Let's begin with a tryptophan. It sits on a helix of our target, a Thoeris anti-defense 2-like domain-containing protein, and it offers a binder both a broad ring to lean on and a chance to form a hydrogen bond. Around it lie nonpolar side chains mixed with charged ones.

Here is the target: MIKQDFGWAVNAIKKGKKATRSVWDDKDTFIFLVPGSSFSVNDSPLSNVYPQGTKIDYTPHIDMKTGGGPVTPWSPKQVDLLAEDWELVP

And here is our starting minibinder, 91 residues long: SDEEMRASLREIRDILEELVLSTPRSDEANDDVVMAYSAVRYAIARGGEKARELVREGIEALETAAVDAGGDEELRRRIEEIIELLRRLLQ

The predicted pose of the binder on its target:
């Protein structure tokens, strides 16, 4: 029996892999790492919030693609942190 | 035939499962071996031309695993044998 915990899954998504849980039972639902970016504010809409020329750093974060639904920011719940049913999606 | 393909994939899945269990999680090749295992499992489930695409993805993952295995010749040998088995299915 293969058991992969959340720590293993985090290392995998840092390498660009897509991770899912067996209990989600949906091959189109998975988490993945979104790399960060840096840029200077030049145009609307960000220029409506920050002075022009402001440096913005968008930090890396984890998203979830839900099956037939949206991509949304994702944070683990206790059940995900302690799960041992993590898998990779090809 | 589709039946022969699935039977062969099930045998290869079992070989890959053993390889995953014998490849330490700290090994650089571990997640690529797991990816190949997953690709073969998805190929069994999907069948048809999709299965052939997934076999090719499994081969690519194993090629990366072989590079990541570095100087571990026994691991590389096991990986290369599985690659050959998968390639025969695409003939």
């Amino acid at each position: 029996m293969i058991k992969q915990d959340f720590g293993w899954a985090v290392n995998a998504i840092k390498k660009g892999k897509k991770a899912t849980r067996s209990v989600w039972d949906d091959k189109d639902t998975f988490i993945f790492l979104v790399p960060g970016s840096s840029f200077s504010v030049n145009d609307s809409p960000l220029s409506n919030v920050y002075p022009q020329g402001t440096k913005i750093d968008y930090t890396p974060h984890i998203d979830m693609k839900t099956g037939g639904g949206p991509v949304t920011p994702w944070s683990p719940k206790q059940v995900d942190l302690l799960a041992e049913d993590w898998e990779l999606v090809p | 035939s589709d039946e022969e393909m699935r039977a062969s994939l099930r045998e290869i899945r079992d070989i890959l499962e053993e390889l995953v269990l014998s490849t330490p999680r700290s090994d650089e090749a571990n997640d690529d071996v797991v990816m190949a295992y997953s690709a073969v499992r998805y190929a069994i489930a999907r069948g048809g031309e999709k299965a052939r695409e997934l076999v090719r993805e499994g081969i690519e993952a194993l090629e990366t695993a072989a590079v990541d295995a570095g100087g571990d010749e026994e691991l590389r040998r096991r990986i290369e044998e599985i690659i050959e088995l998968l390639r025969r299915l695409l003939q």

Nothing here comes from a binding experiment; every structure and every effect is a prediction.

That tryptophan is the target's W8. The binder's second helix runs past it and on toward the target's L88 and P90, while the first helix covers the target's I2. We compare each new design with the best one so far, which I'll call the working design. Mutations are always in the binder.

## Design 1: Y42E

Given Y42E, we would expect much weaker binding. In the starting design, this tyrosine on the second helix rests against the target's K27 and P90. With glutamate, the binder can no longer be placed reliably. An acid near a lysine sounds attractive, but the ring's broad surface probably matters more. We keep the tyrosine.

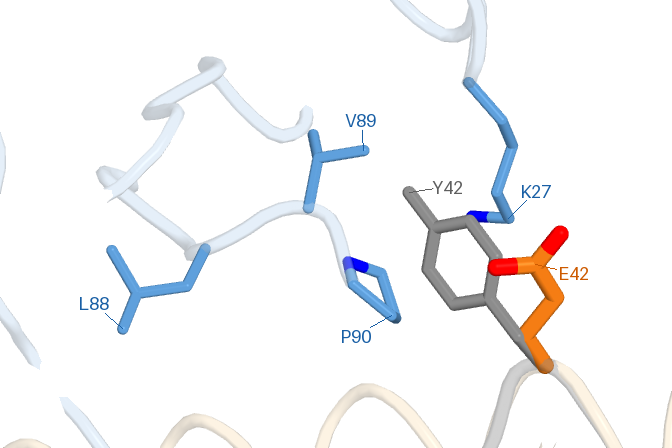
Y42E is overlaid on the earlier pose, with the old side chain gray, the new one orange, and target residues K27, L88, V89 and P90 blue. The close-ups each come from a single predicted structure, whose polar contacts are dashed; only those that persist from model to model count as bonds in the text.

## Design 2: D31I

The predicted change in binding for D31I is an increase. The aspartate, on the second helix, forms salt bridges with the target's K15 and K17. Isoleucine gives up the charge but still touches both lysines, and it also reaches the target's W8, N11 and A12. Remember that lysine has a long hydrocarbon stem: together with the tryptophan and alanine, those stems plausibly make a nonpolar niche. D31I enters the working design.

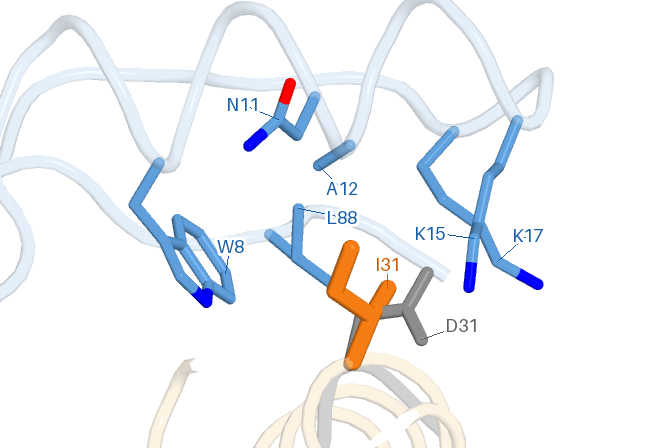
D31I is shown among target residues W8, N11, A12, K15, K17 and L88.

## Design 3: N30L

N30L, applied to this binder, yields a far looser predicted complex. The asparagine, also on the second helix, hydrogen-bonds to the target's W8. Leucine is similar in size but cannot make that bond, which may be why no convincing arrangement emerges. N30 stays.

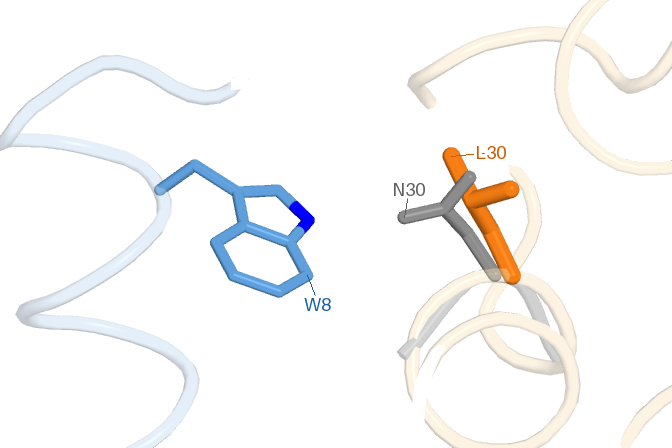
N30L is overlaid on the earlier pose beside the target's W8.

## Design 4: N30M

As far as predicted binding goes, N30M is strongly detrimental. Again the binder's position is uncertain. Methionine is more flexible than leucine, but flexibility apparently cannot replace the polar link to the target's W8. The working design is unchanged.

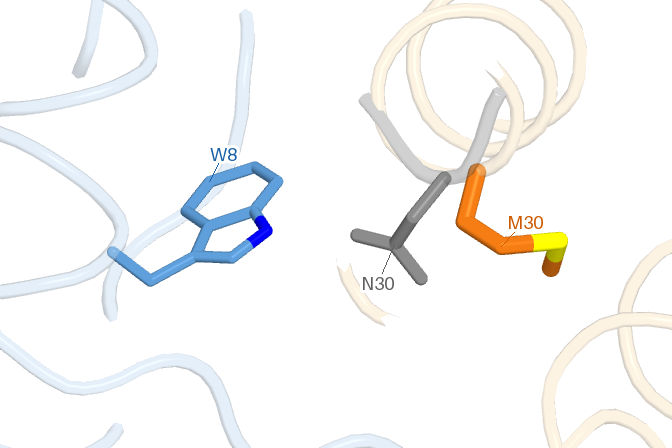
N30M appears on the earlier pose next to the target's W8.

## Design 5: N30Y

For N30Y, we expect binding to fall. The binder adopts a different pose, where the tyrosine meets the target's F32 and V71 and hydrogen-bonds to its D63 instead of W8. Together, these replacements suggest that the small amide of asparagine is particularly suited to the original pose, and we keep it.

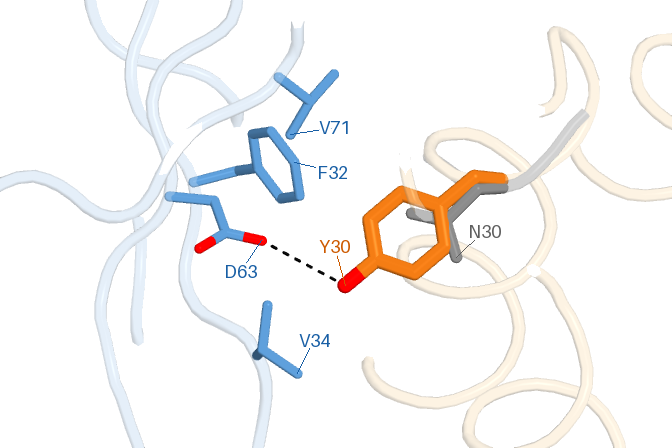
N30Y is shown near target residues F32, V34, D63 and V71, with the old binder laid onto the new pose.

## Design 6: E28L/R46T

E28L/R46T is predicted to make a much worse binder. E28, in the loop before the second helix, pairs with the target's K15, while R46, on that helix, has no lasting partner on the target. The double mutant finds no dependable fit. Losing the salt bridge may contribute, but we cannot separate the mutations, and we take neither forward.

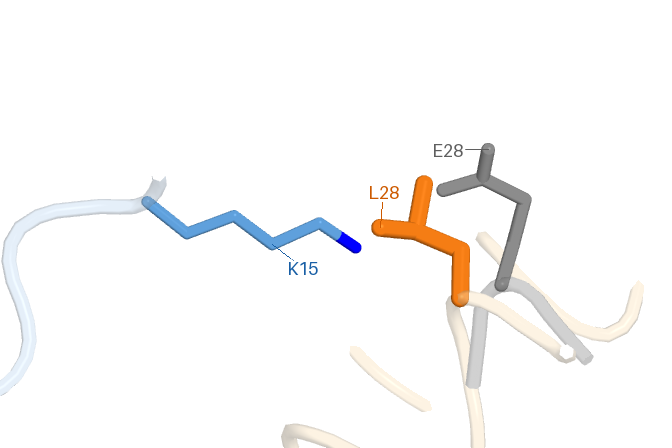
E28L is placed on the earlier pose near the target's K15.

## Design 7: I31L/D32I

Given I31L/D32I, we would expect binding to be greatly diminished. Leucine reshapes the side chain beside the target's W8, and isoleucine next door removes the salt bridge from D32 to the target's K17. Either could matter, and there is no trustworthy structure to tell us which. We retain I31 and D32.

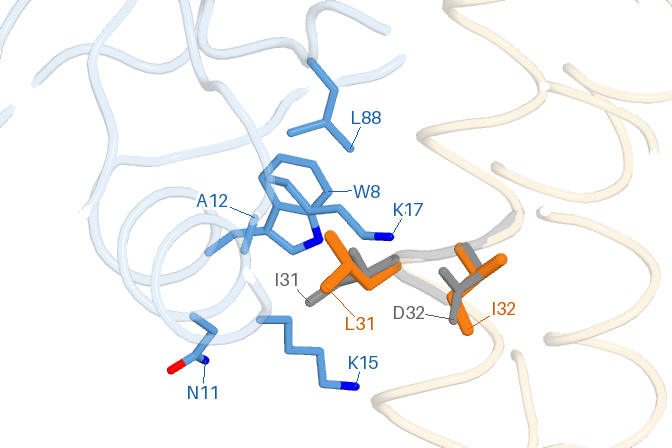
I31L/D32I is overlaid on the earlier pose among target residues W8, N11, A12, K15, K17 and L88.

## Design 8: R41G/R46M

The computed change for R41G/R46M is a large decrease in binding, with the binder's placement unresolved. R41, on the second helix, forms a salt bridge with the target's E87, whereas R46 has no regular contact to lose. Glycine removes that bridge and tends to destabilize helices, though the pair cannot tell us which mutation is responsible. Both are set aside.

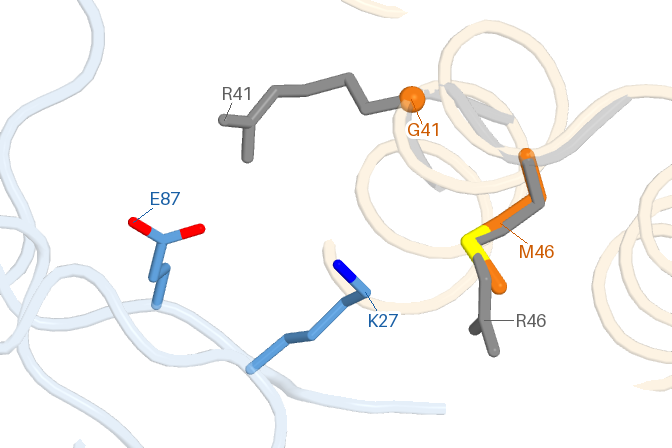
R41G/R46M appears on the earlier pose with the target's K27 and E87.

## Design 9: R41A

R41A, applied alone, yields a far looser binder in the prediction, again without a clear docking position. Alanine is comfortable in a helix, so the likelier explanation is the loss of the long, positive side chain that reaches the target's E87. The arginine stays.

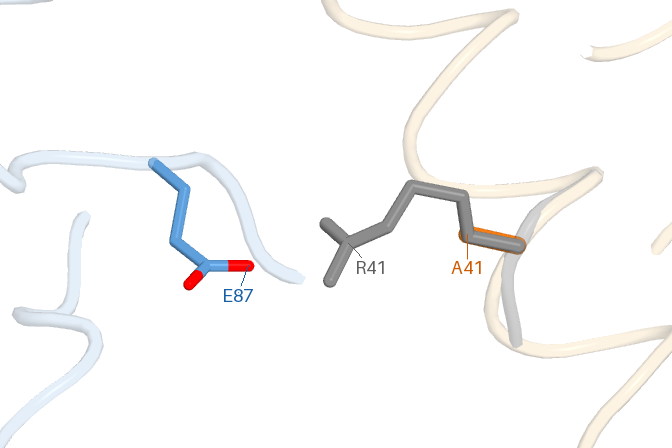
R41A is overlaid on the earlier pose beside the target's E87.

## Design 10: D32I

For modelled binding, D32I is highly detrimental. The complex becomes poorly defined even with I31 intact, so this mutation could by itself account for the result of I31L/D32I. Notice that the same substitution helps one position earlier. My reading is that position 31 faces a nonpolar niche, while D32 supplies a charge partner that the target's K17 still needs. We keep D32.

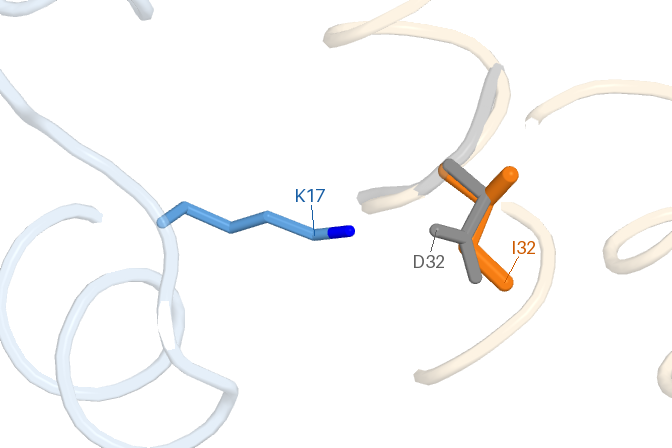
D32I is placed on the earlier pose next to the target's K17.

## Design 11: M35W

For M35W, we expect binding to rise. In the working design, this methionine in the middle of the second helix lies against the target's L88 and P90. Tryptophan keeps both contacts and extends to the target's K17, and the binder's S38 now touches P90 as well. The wider coverage may explain the gain. W35 joins I31 in the working design.

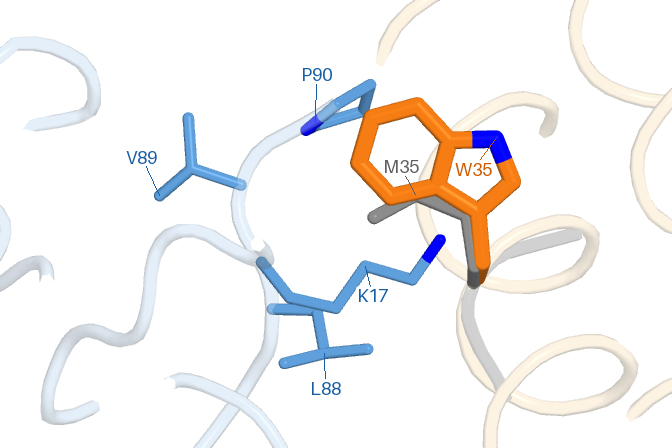
M35W is shown with target residues K17, L88, V89 and P90.

## Design 12: V34T

V34T is probably a neutral change, according to the prediction. Valine on the second helix sits against the target's W8 and L88, and threonine does the same. They share a branched shape, which seems to be enough here, with no evident reward for the hydroxyl. We stay with valine.

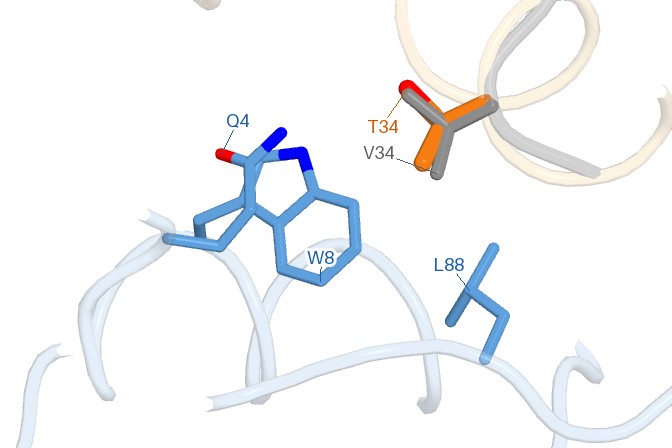
V34T is shown beside the target's Q4, W8 and L88.

## Design 13: R25Y

Given R25Y, we would expect essentially unaltered binding. This loop arginine hydrogen-bonds to the backbone of the target's K3. Tyrosine preserves that bond and adds contact with the target's Q4 and W8. So touching more residues does not automatically improve a design, and R25 remains.

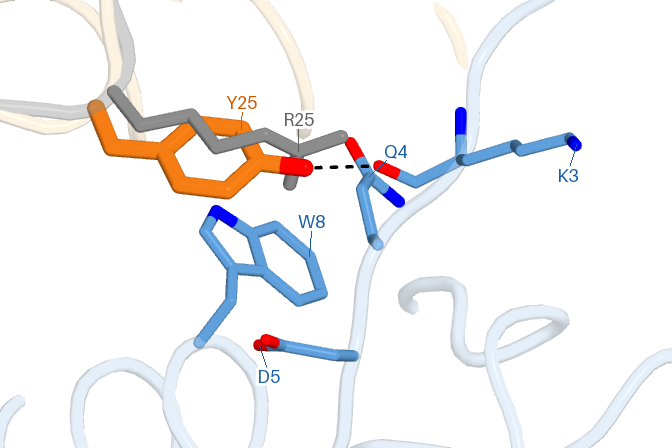
R25Y is shown with target residues K3, Q4, D5 and W8.

## Design 14: E28P

For E28P, the computed change in binding is an increase. By now the loop glutamate only grazes the target's K15, and proline makes no persistent contact at all. The new contacts appear farther along the binder, around the target's K27: Y42 hydrogen-bonds to its backbone, A45 settles against it, and R41 comes close despite their shared positive charge.

Proline restricts the backbone, so it may steady the loop and adjust how the second helix lies, although that is an inference. We carry P28 forward.

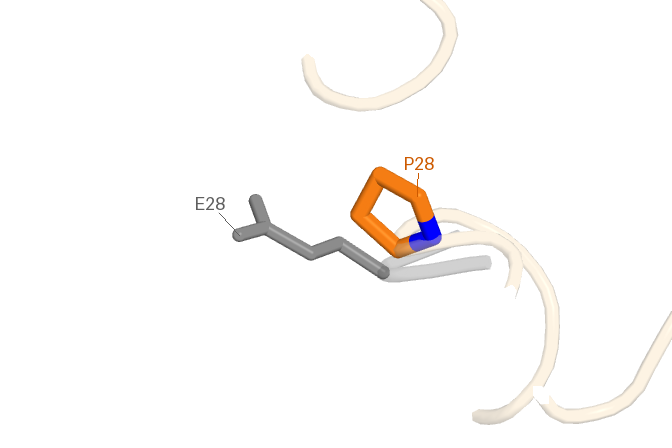
E28P is shown with no target residue near enough to draw.

## Design 15: L21F/A45L

Applying L21F/A45L yields a much looser predicted binder. On the first helix, phenylalanine touches the target's I2 just as leucine does. On the second, L45 loses alanine's contact with the target's K27, and the binder's Y42 loses its hydrogen bond there. The binder's R46 now presses against that lysine, replacing R41 as the nearby positive charge. The disturbance around K27 is a plausible cause, but either larger side chain could be responsible. We keep neither.

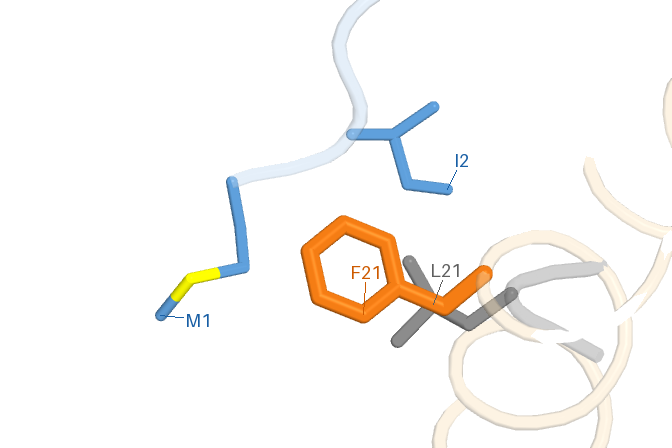
L21F is shown beside the target's M1 and I2.

## Design 16: W35M

As far as computed binding goes, W35M is about neutral. The restored methionine reaches the target's K17, L88 and P90, as tryptophan does, and touches its V89 too. The binder's R41 also moves away from the target's K27. With P28 present, tryptophan's earlier advantage is no longer apparent, perhaps because methionine now covers similar ground. The working design keeps W35.

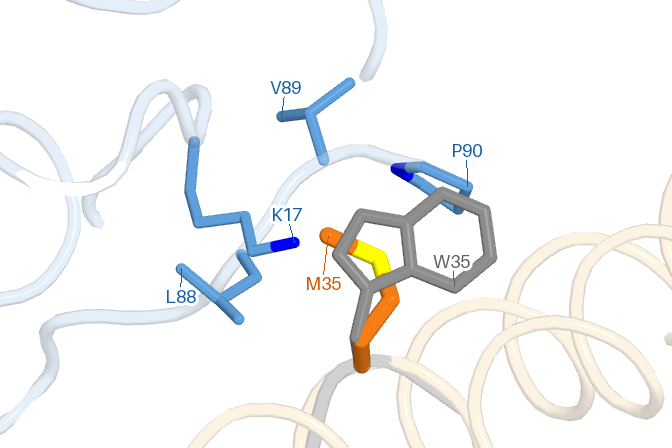
W35M is shown with the target's K17, L88, V89 and P90.

## Design 17: W35M/D68E

For W35M/D68E, we expect binding to rise. Methionine holds on to the target's L88 and P90 but gives up K17. On the third helix, D68 has no stable target contact, whereas glutamate, one carbon longer, forms a salt bridge with the target's K15. The binder's D32 also pairs with K15, and I31 regains contact with the target's N11 and K15. Meanwhile, the contacts around the target's K27 that came with P28 disappear.

Because W35M alone changes little, the gain probably comes from D68E, at least in this combination. Both mutations enter the working design.

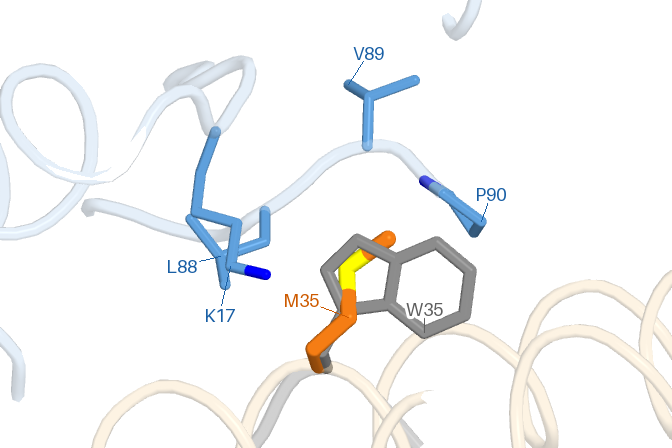
The W35M mutation of this pair is shown with target residues K17, L88, V89 and P90.

## Design 18: V34N

V34N comes out as a probably neutral change in predicted binding. Asparagine stays against the target's W8, loses valine's contact with L88, and gains a hydrogen bond to the target's Q4. The gain and loss may roughly cancel. We keep valine.

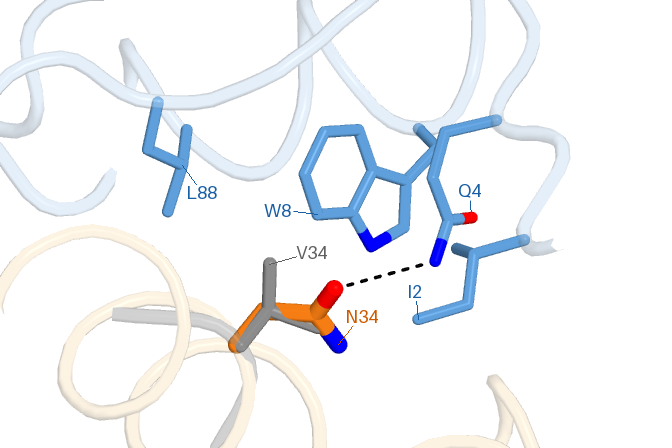
V34N is shown among target residues I2, Q4, W8 and L88.

## Design 19: Y42W

Given Y42W, we would expect diminished binding. Both rings lie against the target's K27, V89 and P90, and the variant even adds a hydrogen bond from the backbone of the binder's P28 to the target's K15. The contacts don't explain the decline. Tyrosine stays.

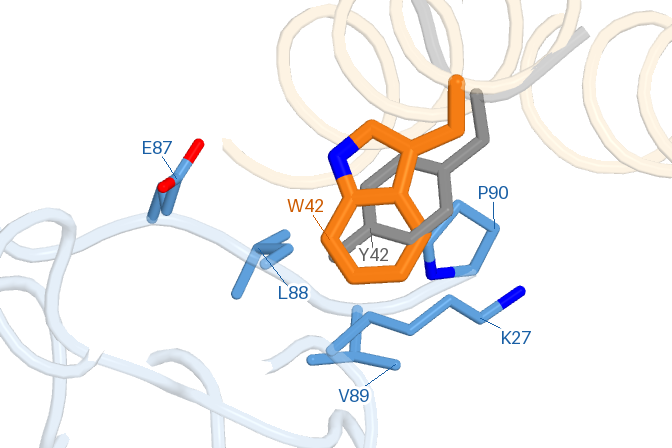
Y42W is shown with target residues K27, E87, L88, V89 and P90.

## What the target wants

The best design overall is design 17, which is predicted to bind far better than the start. With position 35 back to methionine, its net mutations are E28P/D31I/D68E.

Here is its sequence: SDEEMRASLREIRDILEELVLSTPRSDPANIDVVMAYSAVRYAIARGGEKARELVREGIEALETAAVEAGGDEELRRRIEEIIELLRRLLQ

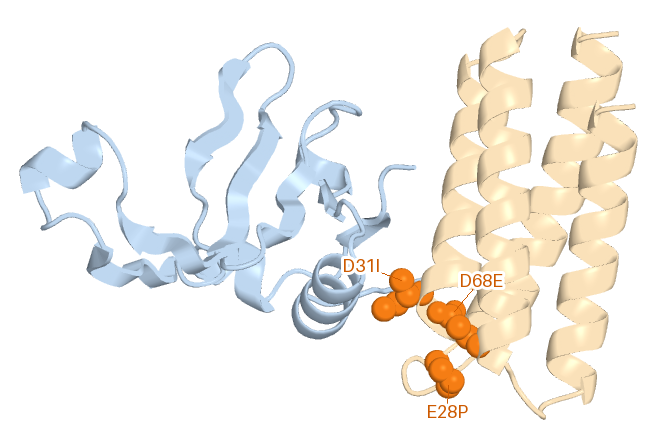
The whole final complex is shown with the target pale blue, the binder pale orange, and the side chains that differ from the start as orange spheres.

So what should you take away? The predictions favor an interface carried by the binder's second helix. Around the target's W8, they favor a hydrogen-bonding asparagine at binder position 30 beside a nonpolar isoleucine at 31. Along the target's L88 to P90, they favor tyrosine at 42 and accept methionine or tryptophan at 35. Position 34 tolerates threonine or asparagine as well as valine, and loop position 25 tolerates tyrosine. The binder's V20, L21 and Y37 cover the target's I2, and S38 bonds to the backbone of the target's L88, though none of these is tested alone.

Around that core, the predictions favor complementary charges with enough reach: aspartate at 32 for the target's K15 and K17, glutamate at 68 for its K15, and arginine at 41 for its E87. They also favor proline at loop position 28, even without a target contact of its own.

They argue against larger or nonpolar replacements for N30, against stripping the charge from D32 or R41, against glutamate or tryptophan at 42, and against enlarging positions 21 and 45 together. Above all, they favor filling the nonpolar niche beside the target's tryptophan while leaving the binder's polar contacts on either side of it intact.